Substitutions in a minibinder against dUTP diphosphatase

The target was dUTP diphosphatase from the Terrabacteria group.

Target sequence: MEKKRGFEVISTYKNKDIQLPTRATKQAAGYDFEAAEDVVIPSLIKHVLHYKLADKTQKGIKPTLVATGIKAYMGADEYLQLANRSSNPLKRFLLLGNGIGVIDADYYGNDANEGHIMFQFLNIGFTDVVIKKGERIGQGIFLPFLKADNDQALQERTGGFGSSGK

Starting binder sequence: SDLEARWAAMSDRELADELARLARSGADDDIIILALLRLIEQVERQARENGDDGPDRRTFNLFQDSGFFDALARRR

Predicted structure:
């Protein structure tokens, strides 16, 4: 039986009791992802206030990466779209820093990080958010994609997240 | 300091009212920021202790109800 699409635990998390993403109901479009570790997502507002008080030697407001311990395999004409949970912006003021995530089929098994799927969050609220291991943090939807005329992308991937394909 | 000791004894609503007063009176930015952080951290702590899911909503309501947002909007 050939692999069609699915989820696996990455090697560095295999002994960490990671649950594979699941759909909540028969007609749910998204597979729910859980946090692999406890993490605090700092409030941007608090960061700015502390920066103002602490004299401005510190730099950078960055999304917080939340590890899932999961990689995904899929067809060459598919991608996995990462999306927020509805409760994150409504109740906790958490936004995905990139709007959506786009996980390419060739991200799976890459040399840098094995294809580790992570959610990047900005916290636009007043208070820090604590995420516990096993908490649902986002969802993934497998989707097909189309190519433009005269598509010239023939190079094979060799790197991982944030790698330079130049 | 005496000011921080006073703030530590205040409820969320009292501290929000103090924050609005500081903003209206033209207090130094650093004083306003210290009081603001005190309130935010107090709300955070209480939310964790009580299992409250809405510390940001509570914080927003405190700022709105105390007049802090109005005072801040008029501040230079």
């Amino acid at each position: 039986m050939e692999k069609k699409r699915g989820f696996e635990v990455i090697s560095t998390y295999k002994n960490k009791d990671i649950q594979l993403p699941t759909r909540a109901t028969k007609q749910a479009a998204g597979y729910d992802f859980e946090a692999a570790e406890d993490v605090v997502i700092p409030s941007l507002i608090k960061h700015v206030l502390h920066y103002k008080l602490a004299d401005k030697t510190q730099k950078g407001i960055k999304p917080t990466l939340v590890a899932t311990g999961i990689k995904a395999y899929m067809g060459a004409d598919e991608y996995l779209q990462l999306a927020n949970r509805s409760s994150n912006p409504l109740k906790r003021f958490l936004l995905l820093g990139n709007g959506i995530g786009v996980i390419d089929a060739d991200y799976y098994g890459n040399d840098a990080n094995e294809g580790h799927i992570m959610f990047q969050f900005l916290n636009i609220g007043f208070t820090d958010v604590v995420i516990k291991k096993g908490e649902r943090i986002g969802q993934g939807i497998f989707l097909p994609f189309l190519k433009a005329d005269n598509d010239q992308a023939l190079q094979e991937r060799t790197g991982g997240f944030g790698s330079s394909g130049k | 300091s005496d000011l921080e000791a006073r703030w530590a004894a205040m409820s969320d609503r009292e501290l929000a009212d103090e924050l609005a007063r500081l903003a209206r009176s033209g207090a130094d930015d650093d004083i306003i920021i210290l009081a603001l952080l005190r309130l935010i951290e107090q709300v955070e702590r209480q939310a964790r202790e009580n299992g409250d899911d809405g510390p940001d909503r509570r914080t927003f309501n405190l700022f709105q109800d105390s007049g802090f947002f109005d005072a801040l909007a008029r501040r230079r």

All structures and outcomes described here were computed, and none was measured in an experiment.

Mutant 1. The starting binder received I40->A/R48->L/D56->W/F60->Y. I40 had packed against target K46, F126 and T127, while D56 had hydrogen-bonded to the target's F126–T127 loop. R48 and F60 had only grazed the target. The mutant underperformed the start by a wide margin in silico and had no reliable pose. Lost packing at 40 or a bulky ring replacing the hydrogen bonds at 56 could have been responsible. The start remained the baseline.

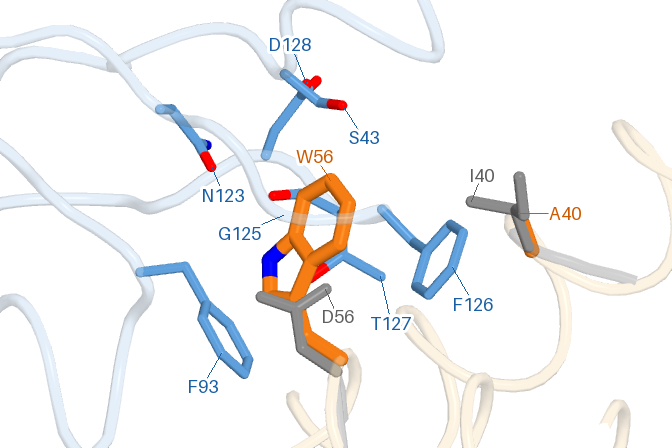
D56->W and I40->A overlaid on the earlier pose near target F93, F126 and T127, with old side chains gray, new ones orange and target residues blue. Here and below, any dashes link polar atoms that lie close in one sampled model; the text follows the consensus of the predictions, so the two can differ.

Mutant 2. The substitutions were D29->E/D53->T/D56->N/T59->V. D29 had no steady contact, D53 had brushed target K91, D56 had bonded to the target loop, and T59 had rested on target F126. This mutant was predicted to bind better and became the baseline. E29 formed a salt bridge with target K52, V59 reached target T127, and binder R57 and F60 settled against target F93. N56 kept the old hydrogen bonds and added bonds to target N123 and the R92 backbone. An amide can donate as well as accept hydrogen bonds, which may suit this loop, though no substitution was tested alone.

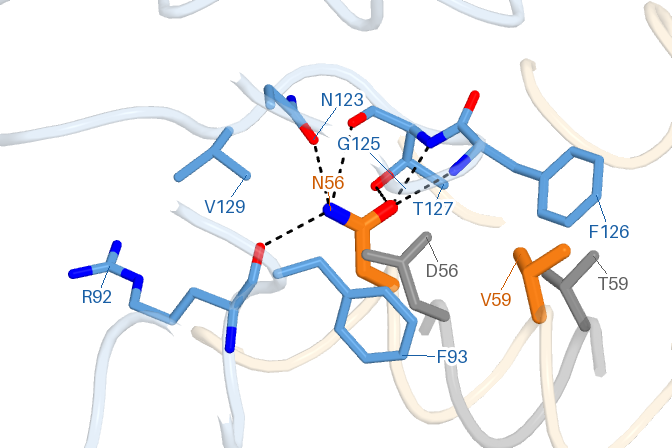
D56->N and T59->V with target R92, F93, N123, F126 and T127.

Mutant 3. L37->Q changed a helix 3 leucine that had packed against target L49 and H50. The modelled interaction got much weaker. Q37 made only glancing contact with target H50 and L53 and no longer packed on L49. A polar amide was probably a poor replacement for leucine against this largely hydrophobic face of the target helix.

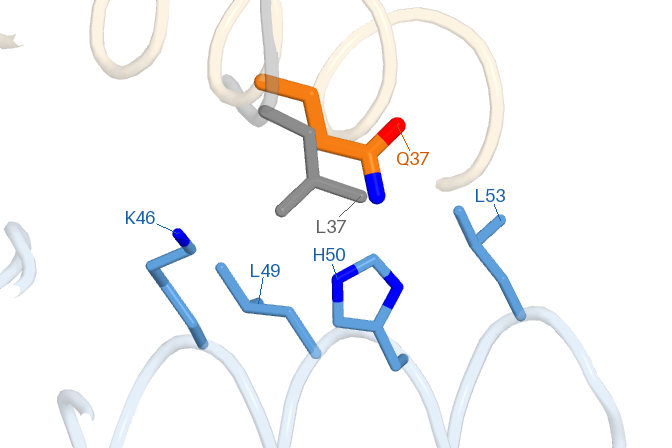
L37->Q with target K46, L49, H50 and L53.

Mutant 4. Next came D30->K/I33->M/P55->G/F63->Y. D30 had touched target L53, and I33 had lain against target L49, K52 and L53. In helix 4, P55 had packed on target T127 and F63 on target F126. The result was a poorer predicted binder than the baseline. K30, M33 and Y63 kept the same partners, but G55 hardly reached T127 and binder E29 lost its salt bridge. These small shifts did not single out a cause.

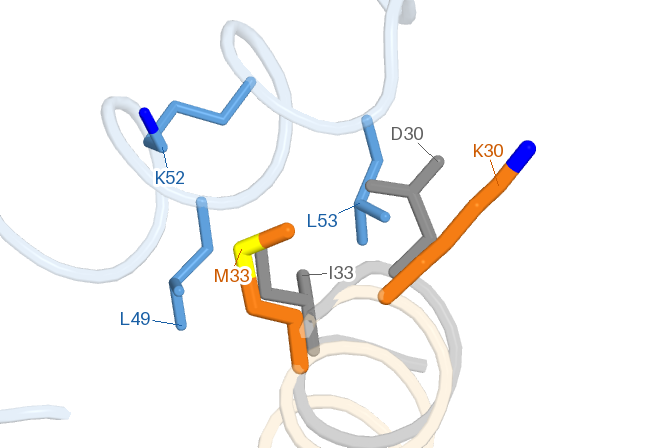
I33->M and D30->K with target L49, K52 and L53.

Mutant 5. F63->T replaced the helix 4 ring that had packed against target F126. The mutant was predicted to bind worse. T63 scarcely touched F126, and the salt bridge from binder E29 also disappeared. Threonine was probably too short and polar to cover the target's aromatic ring.

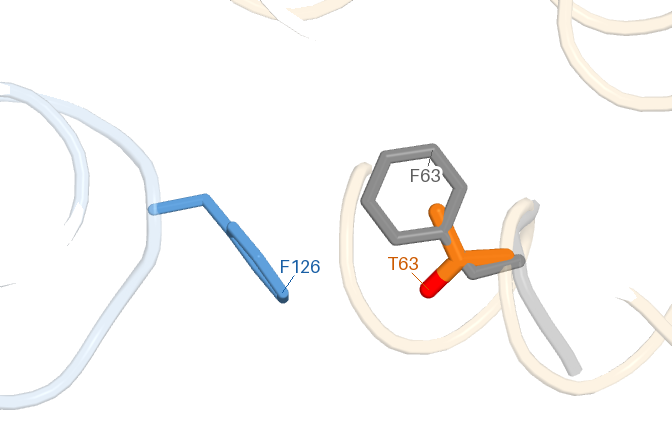
F63->T with target F126.

Mutant 6. This mutant carried L37->V/I40->L/T53->D/N56->R. L37 had packed on target L49 and H50, and I40 on target K46, F126 and T127. T53 had skimmed target K91 and R92, and N56 had hydrogen-bonded to the target loop. It fell far short of the baseline in silico, with no dependable pose. Arginine may have been too long for the asparagine site, although reshaping the hydrophobic side chains at 37 and 40 could also have mattered.

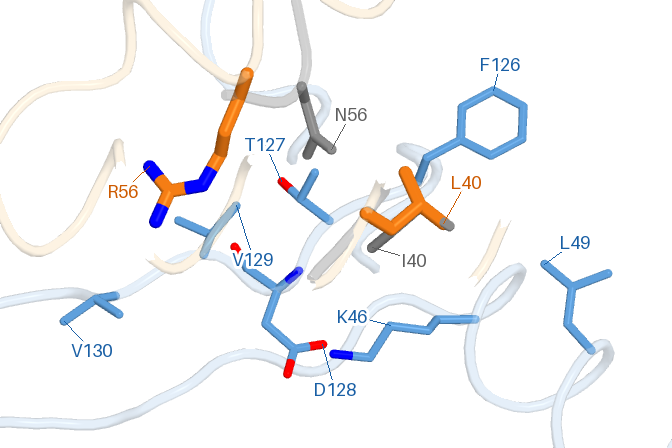
N56->R and I40->L overlaid on the earlier pose near target K46, L49, F126 and T127.

Mutant 7. T53->V/P55->L/N56->F/F63->M altered helix 4 and the loop before it. T53 had lightly touched target K91 and R92, P55 had packed on target T127, N56 had bonded to the loop around it, and F63 had met target F126. Predicted binding was much worse, and the binder could not be placed with confidence. Phenylalanine cannot make the side-chain hydrogen bonds of N56, a plausible but unisolated cause.

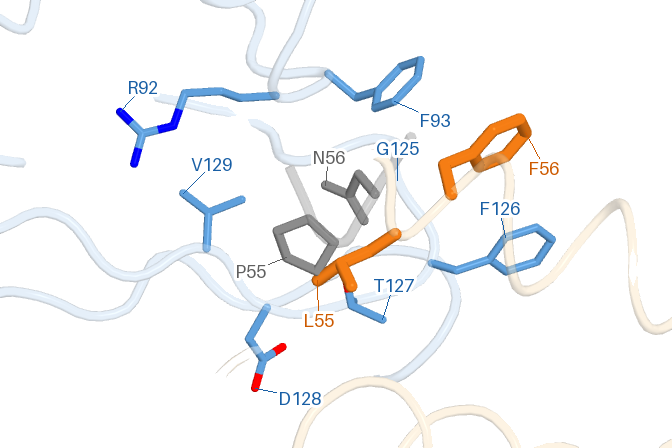
N56->F and P55->L with target R92, F93, F126 and T127.

Mutant 8. The substitutions were D30->N/L36->W/E44->G/T53->W. D30 had touched target L53, L36 had packed on target L49, and T53 had grazed target K91 and R92. E44 had formed a salt bridge with target K46 and a hydrogen bond to the target D128 backbone. The modelled interaction became far weaker. N30 and W53 changed little and W36 gained target F126, but G44 lost both polar links. Binder P55 and V59 also slipped off target T127. Losing the glutamate, and putting flexible glycine in a helix, seemed the likeliest explanation.

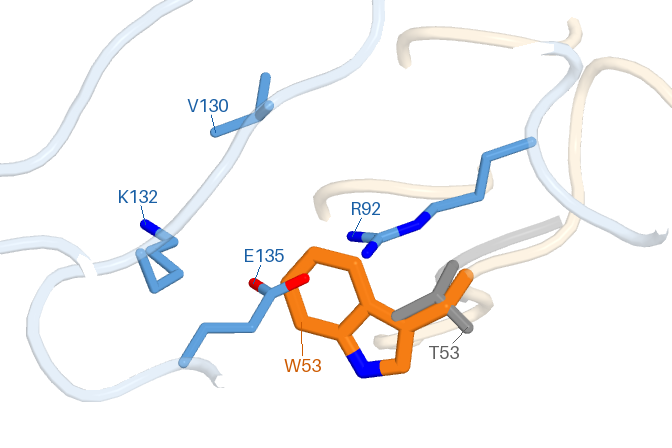
T53->W with target R92, V130, K132 and E135.

Mutant 9. P55->A changed the proline at the start of helix 4, which had packed on target T127. It outperformed the baseline in silico and was carried forward as the new one. A55 itself hardly touched T127, and binder V59 lost that contact. However, binder V43 now packed on T127, N56 packed on target R92, and R57 made a backbone-to-backbone hydrogen bond with target K91. Removing the rigid ring may have let the neighbouring residues sit closer to the target.

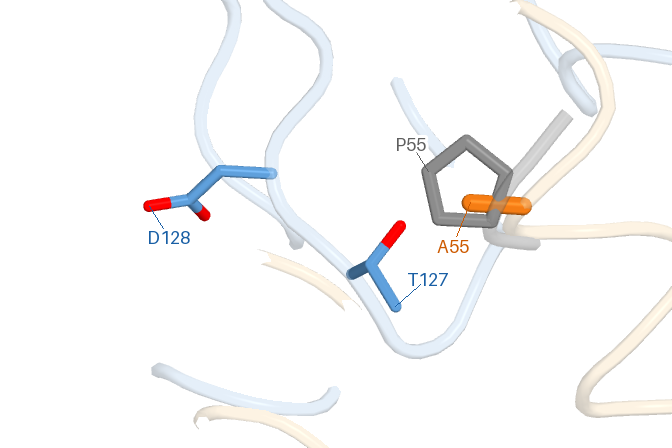
P55->A with target T127 and D128.

Mutant 10. L34->I swapped a helix 3 residue that had packed against target L53. Predicted binding was essentially unchanged, and the baseline was kept. I34 only brushed L53, which suggested that close packing here contributed little.

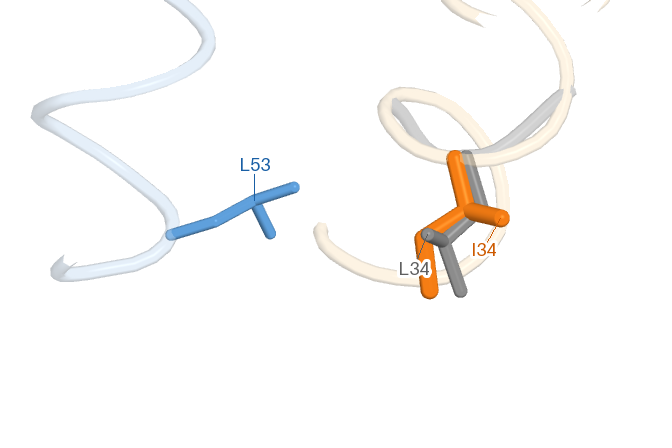
L34->I with target L53.

Mutant 11. L36->F/R48->Y/R57->P/F63->M came next. L36 had packed on target L49, R48 on target V130 and F63 on target F126. R57 had lain against target K91 and F93 and hydrogen-bonded to the backbone of target L90 and K91. The mutant underperformed in silico. F36 gained F126, but Y48 and M63 had no steady contacts, and binder E29 lost its salt bridge. P57 kept the packing without either hydrogen bond, consistent with proline having no donor. The losses at 57 and 63 may both have contributed.

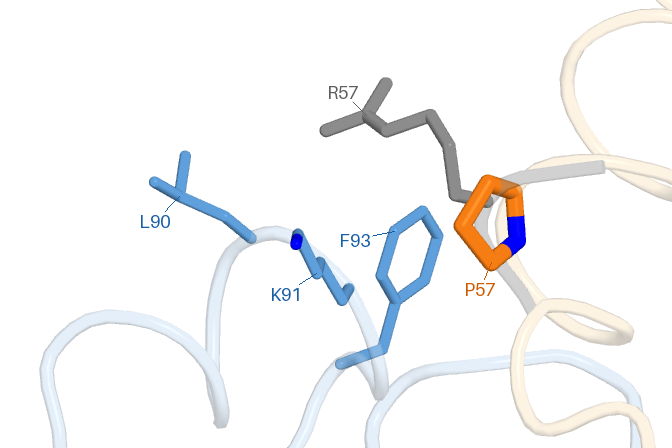
R57->P with target L90, K91 and F93.

Mutant 12. The baseline received L37->Y/I40->L/G54->Q/N56->Y. L37 had packed on target L49 and H50, and I40 on target K46, F126 and T127. G54 had just reached target K91, and N56 had bonded to target R92, N123, F126 and T127. This was a much poorer predicted binder, for which no credible pose emerged. Tyrosine may have crowded either the leucine site or the asparagine site.

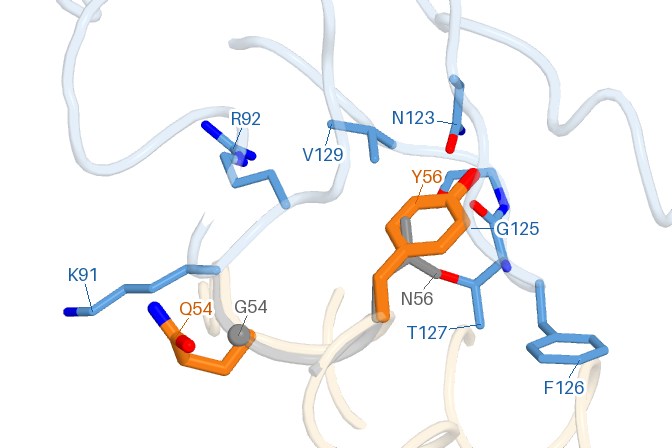
N56->Y and G54->Q overlaid on the earlier pose near target K91, R92, N123, F126 and T127.

Mutant 13. E29->R reversed the charge of the residue that had formed a salt bridge with target K52. The mutant performed about as well as the baseline in silico and was not carried forward. R29 made little contact with K52, and binder I33 stopped packing on it. The salt bridge therefore appeared dispensable, and its loss was unlikely to explain mutants 4, 5 and 11.

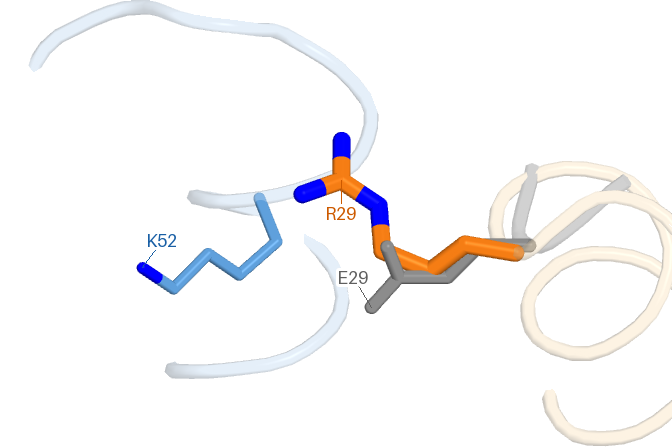
E29->R with target K52.

Mutant 14. The substitutions were L34->A/E44->H/R48->H/G54->A. L34 had packed on target L53, R48 had packed on target V130, and G54 had grazed target K91. E44 had paired with target K46 and bonded to the target D128 backbone. The mutant was predicted to bind far worse. A34 drew away from L53, H48 kept V130, and A54 packed on K91. H44 retained the backbone bond but lost K46, and binder E29 lost its salt bridge. Together with mutant 8, this suggested that the charge pair at 44 mattered, though neither isolated it.

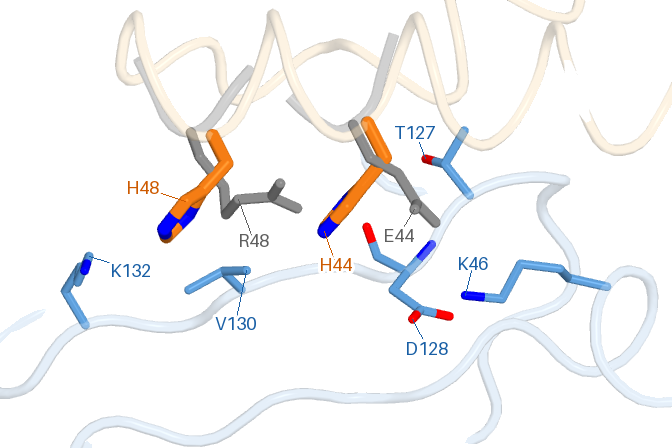
E44->H and R48->H with target K46, T127, D128 and V130.

Mutant 15. L34->H put a polar ring where leucine had packed against target L53. The modelled interaction got neither stronger nor weaker to any clear degree, so the baseline stood. H34 still packed on L53. As with isoleucine, the tolerance was consistent with a position at the edge of the interface.

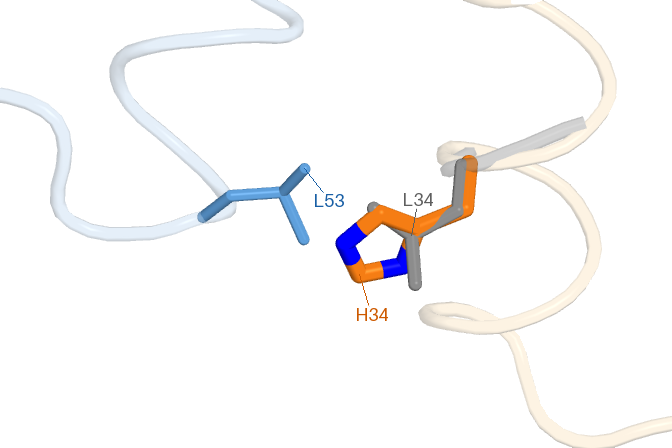
L34->H with target L53.

Mutant 16. This mutant combined L37->R/A55->R/N56->L/R57->E. L37 had packed on target L49 and H50, and A55 had skimmed target T127. N56 and R57 had hydrogen-bonded to the target backbone at L90–R92 and F126–T127. It underperformed severely in silico and yielded no trustworthy pose. A charge on the hydrophobic patch, the loss of the amide at 56 and the charge reversal at 57 were all plausible causes.

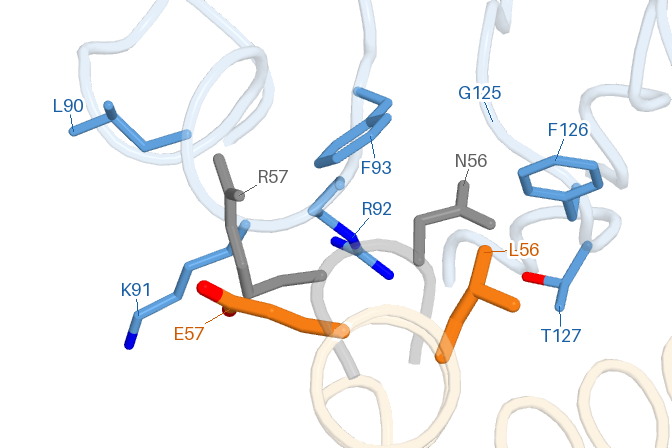
N56->L and R57->E overlaid on the earlier pose near target L90, K91, R92, F93, F126 and T127.

Mutant 17. The substitutions were L37->K/A55->E/R57->M/F63->L. L37 had packed on target L49 and H50, A55 had brushed target T127, R57 had bonded to target L90 and K91, and F63 had packed on target F126. The modelled interaction was much weaker. E55 packed on T127 and L63 kept F126, while M57 kept the bond to K91 but lost the one to L90. K37 barely reached the target helix, and binder D30, L34 and V43 lost their packing. The resemblance to mutant 3 pointed to position 37 as a likely cause.

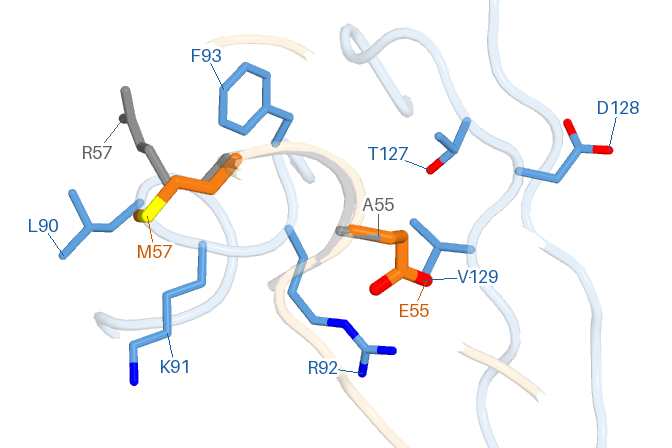
R57->M and A55->E with target L90, K91, F93 and T127.

The best design was mutant 9, which differed from the start by D29->E/D53->T/P55->A/D56->N/T59->V. It was predicted to bind far better than the start, with a confidently modelled interface.

Final binder sequence: SDLEARWAAMSDRELADELARLARSGADEDIIILALLRLIEQVERQARENGDTGANRRVFNLFQDSGFFDALARRR

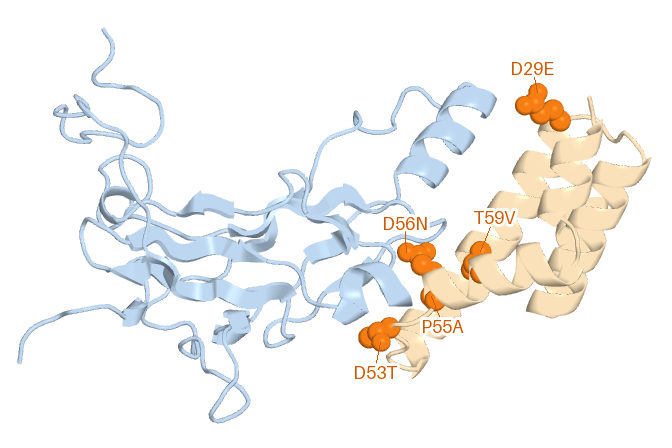
The final complex, with the target pale blue, the binder pale orange and side chains that differ from the start as orange spheres.

The predictions favored a binder that laid hydrophobic side chains along the target's L49–L53 helix and around target F126. Binder I33, L36, L37 and I40 supplied this packing from helix 3, and V59, F63 and F69 also met F126. Single substitutions gave the clearest evidence, favoring leucine over glutamine at 37 and phenylalanine over threonine at 63. Positions 29 and 34 were tolerant.

The target's loops appeared to call for compact hydrogen-bonding groups. The favored arrangement had asparagine at binder position 56 bonding to target R92, N123, F126 and T127, with alanine rather than proline before it and arginine after it along target L90 and K91. Glutamate at 44 paired with target K46. The predictions argued against polar or charged residues at 37 and a small polar residue at 63. They also disfavored bulky or hydrophobic replacements at 56 and loss of the acid at 44, although those changes were only seen alongside other substitutions.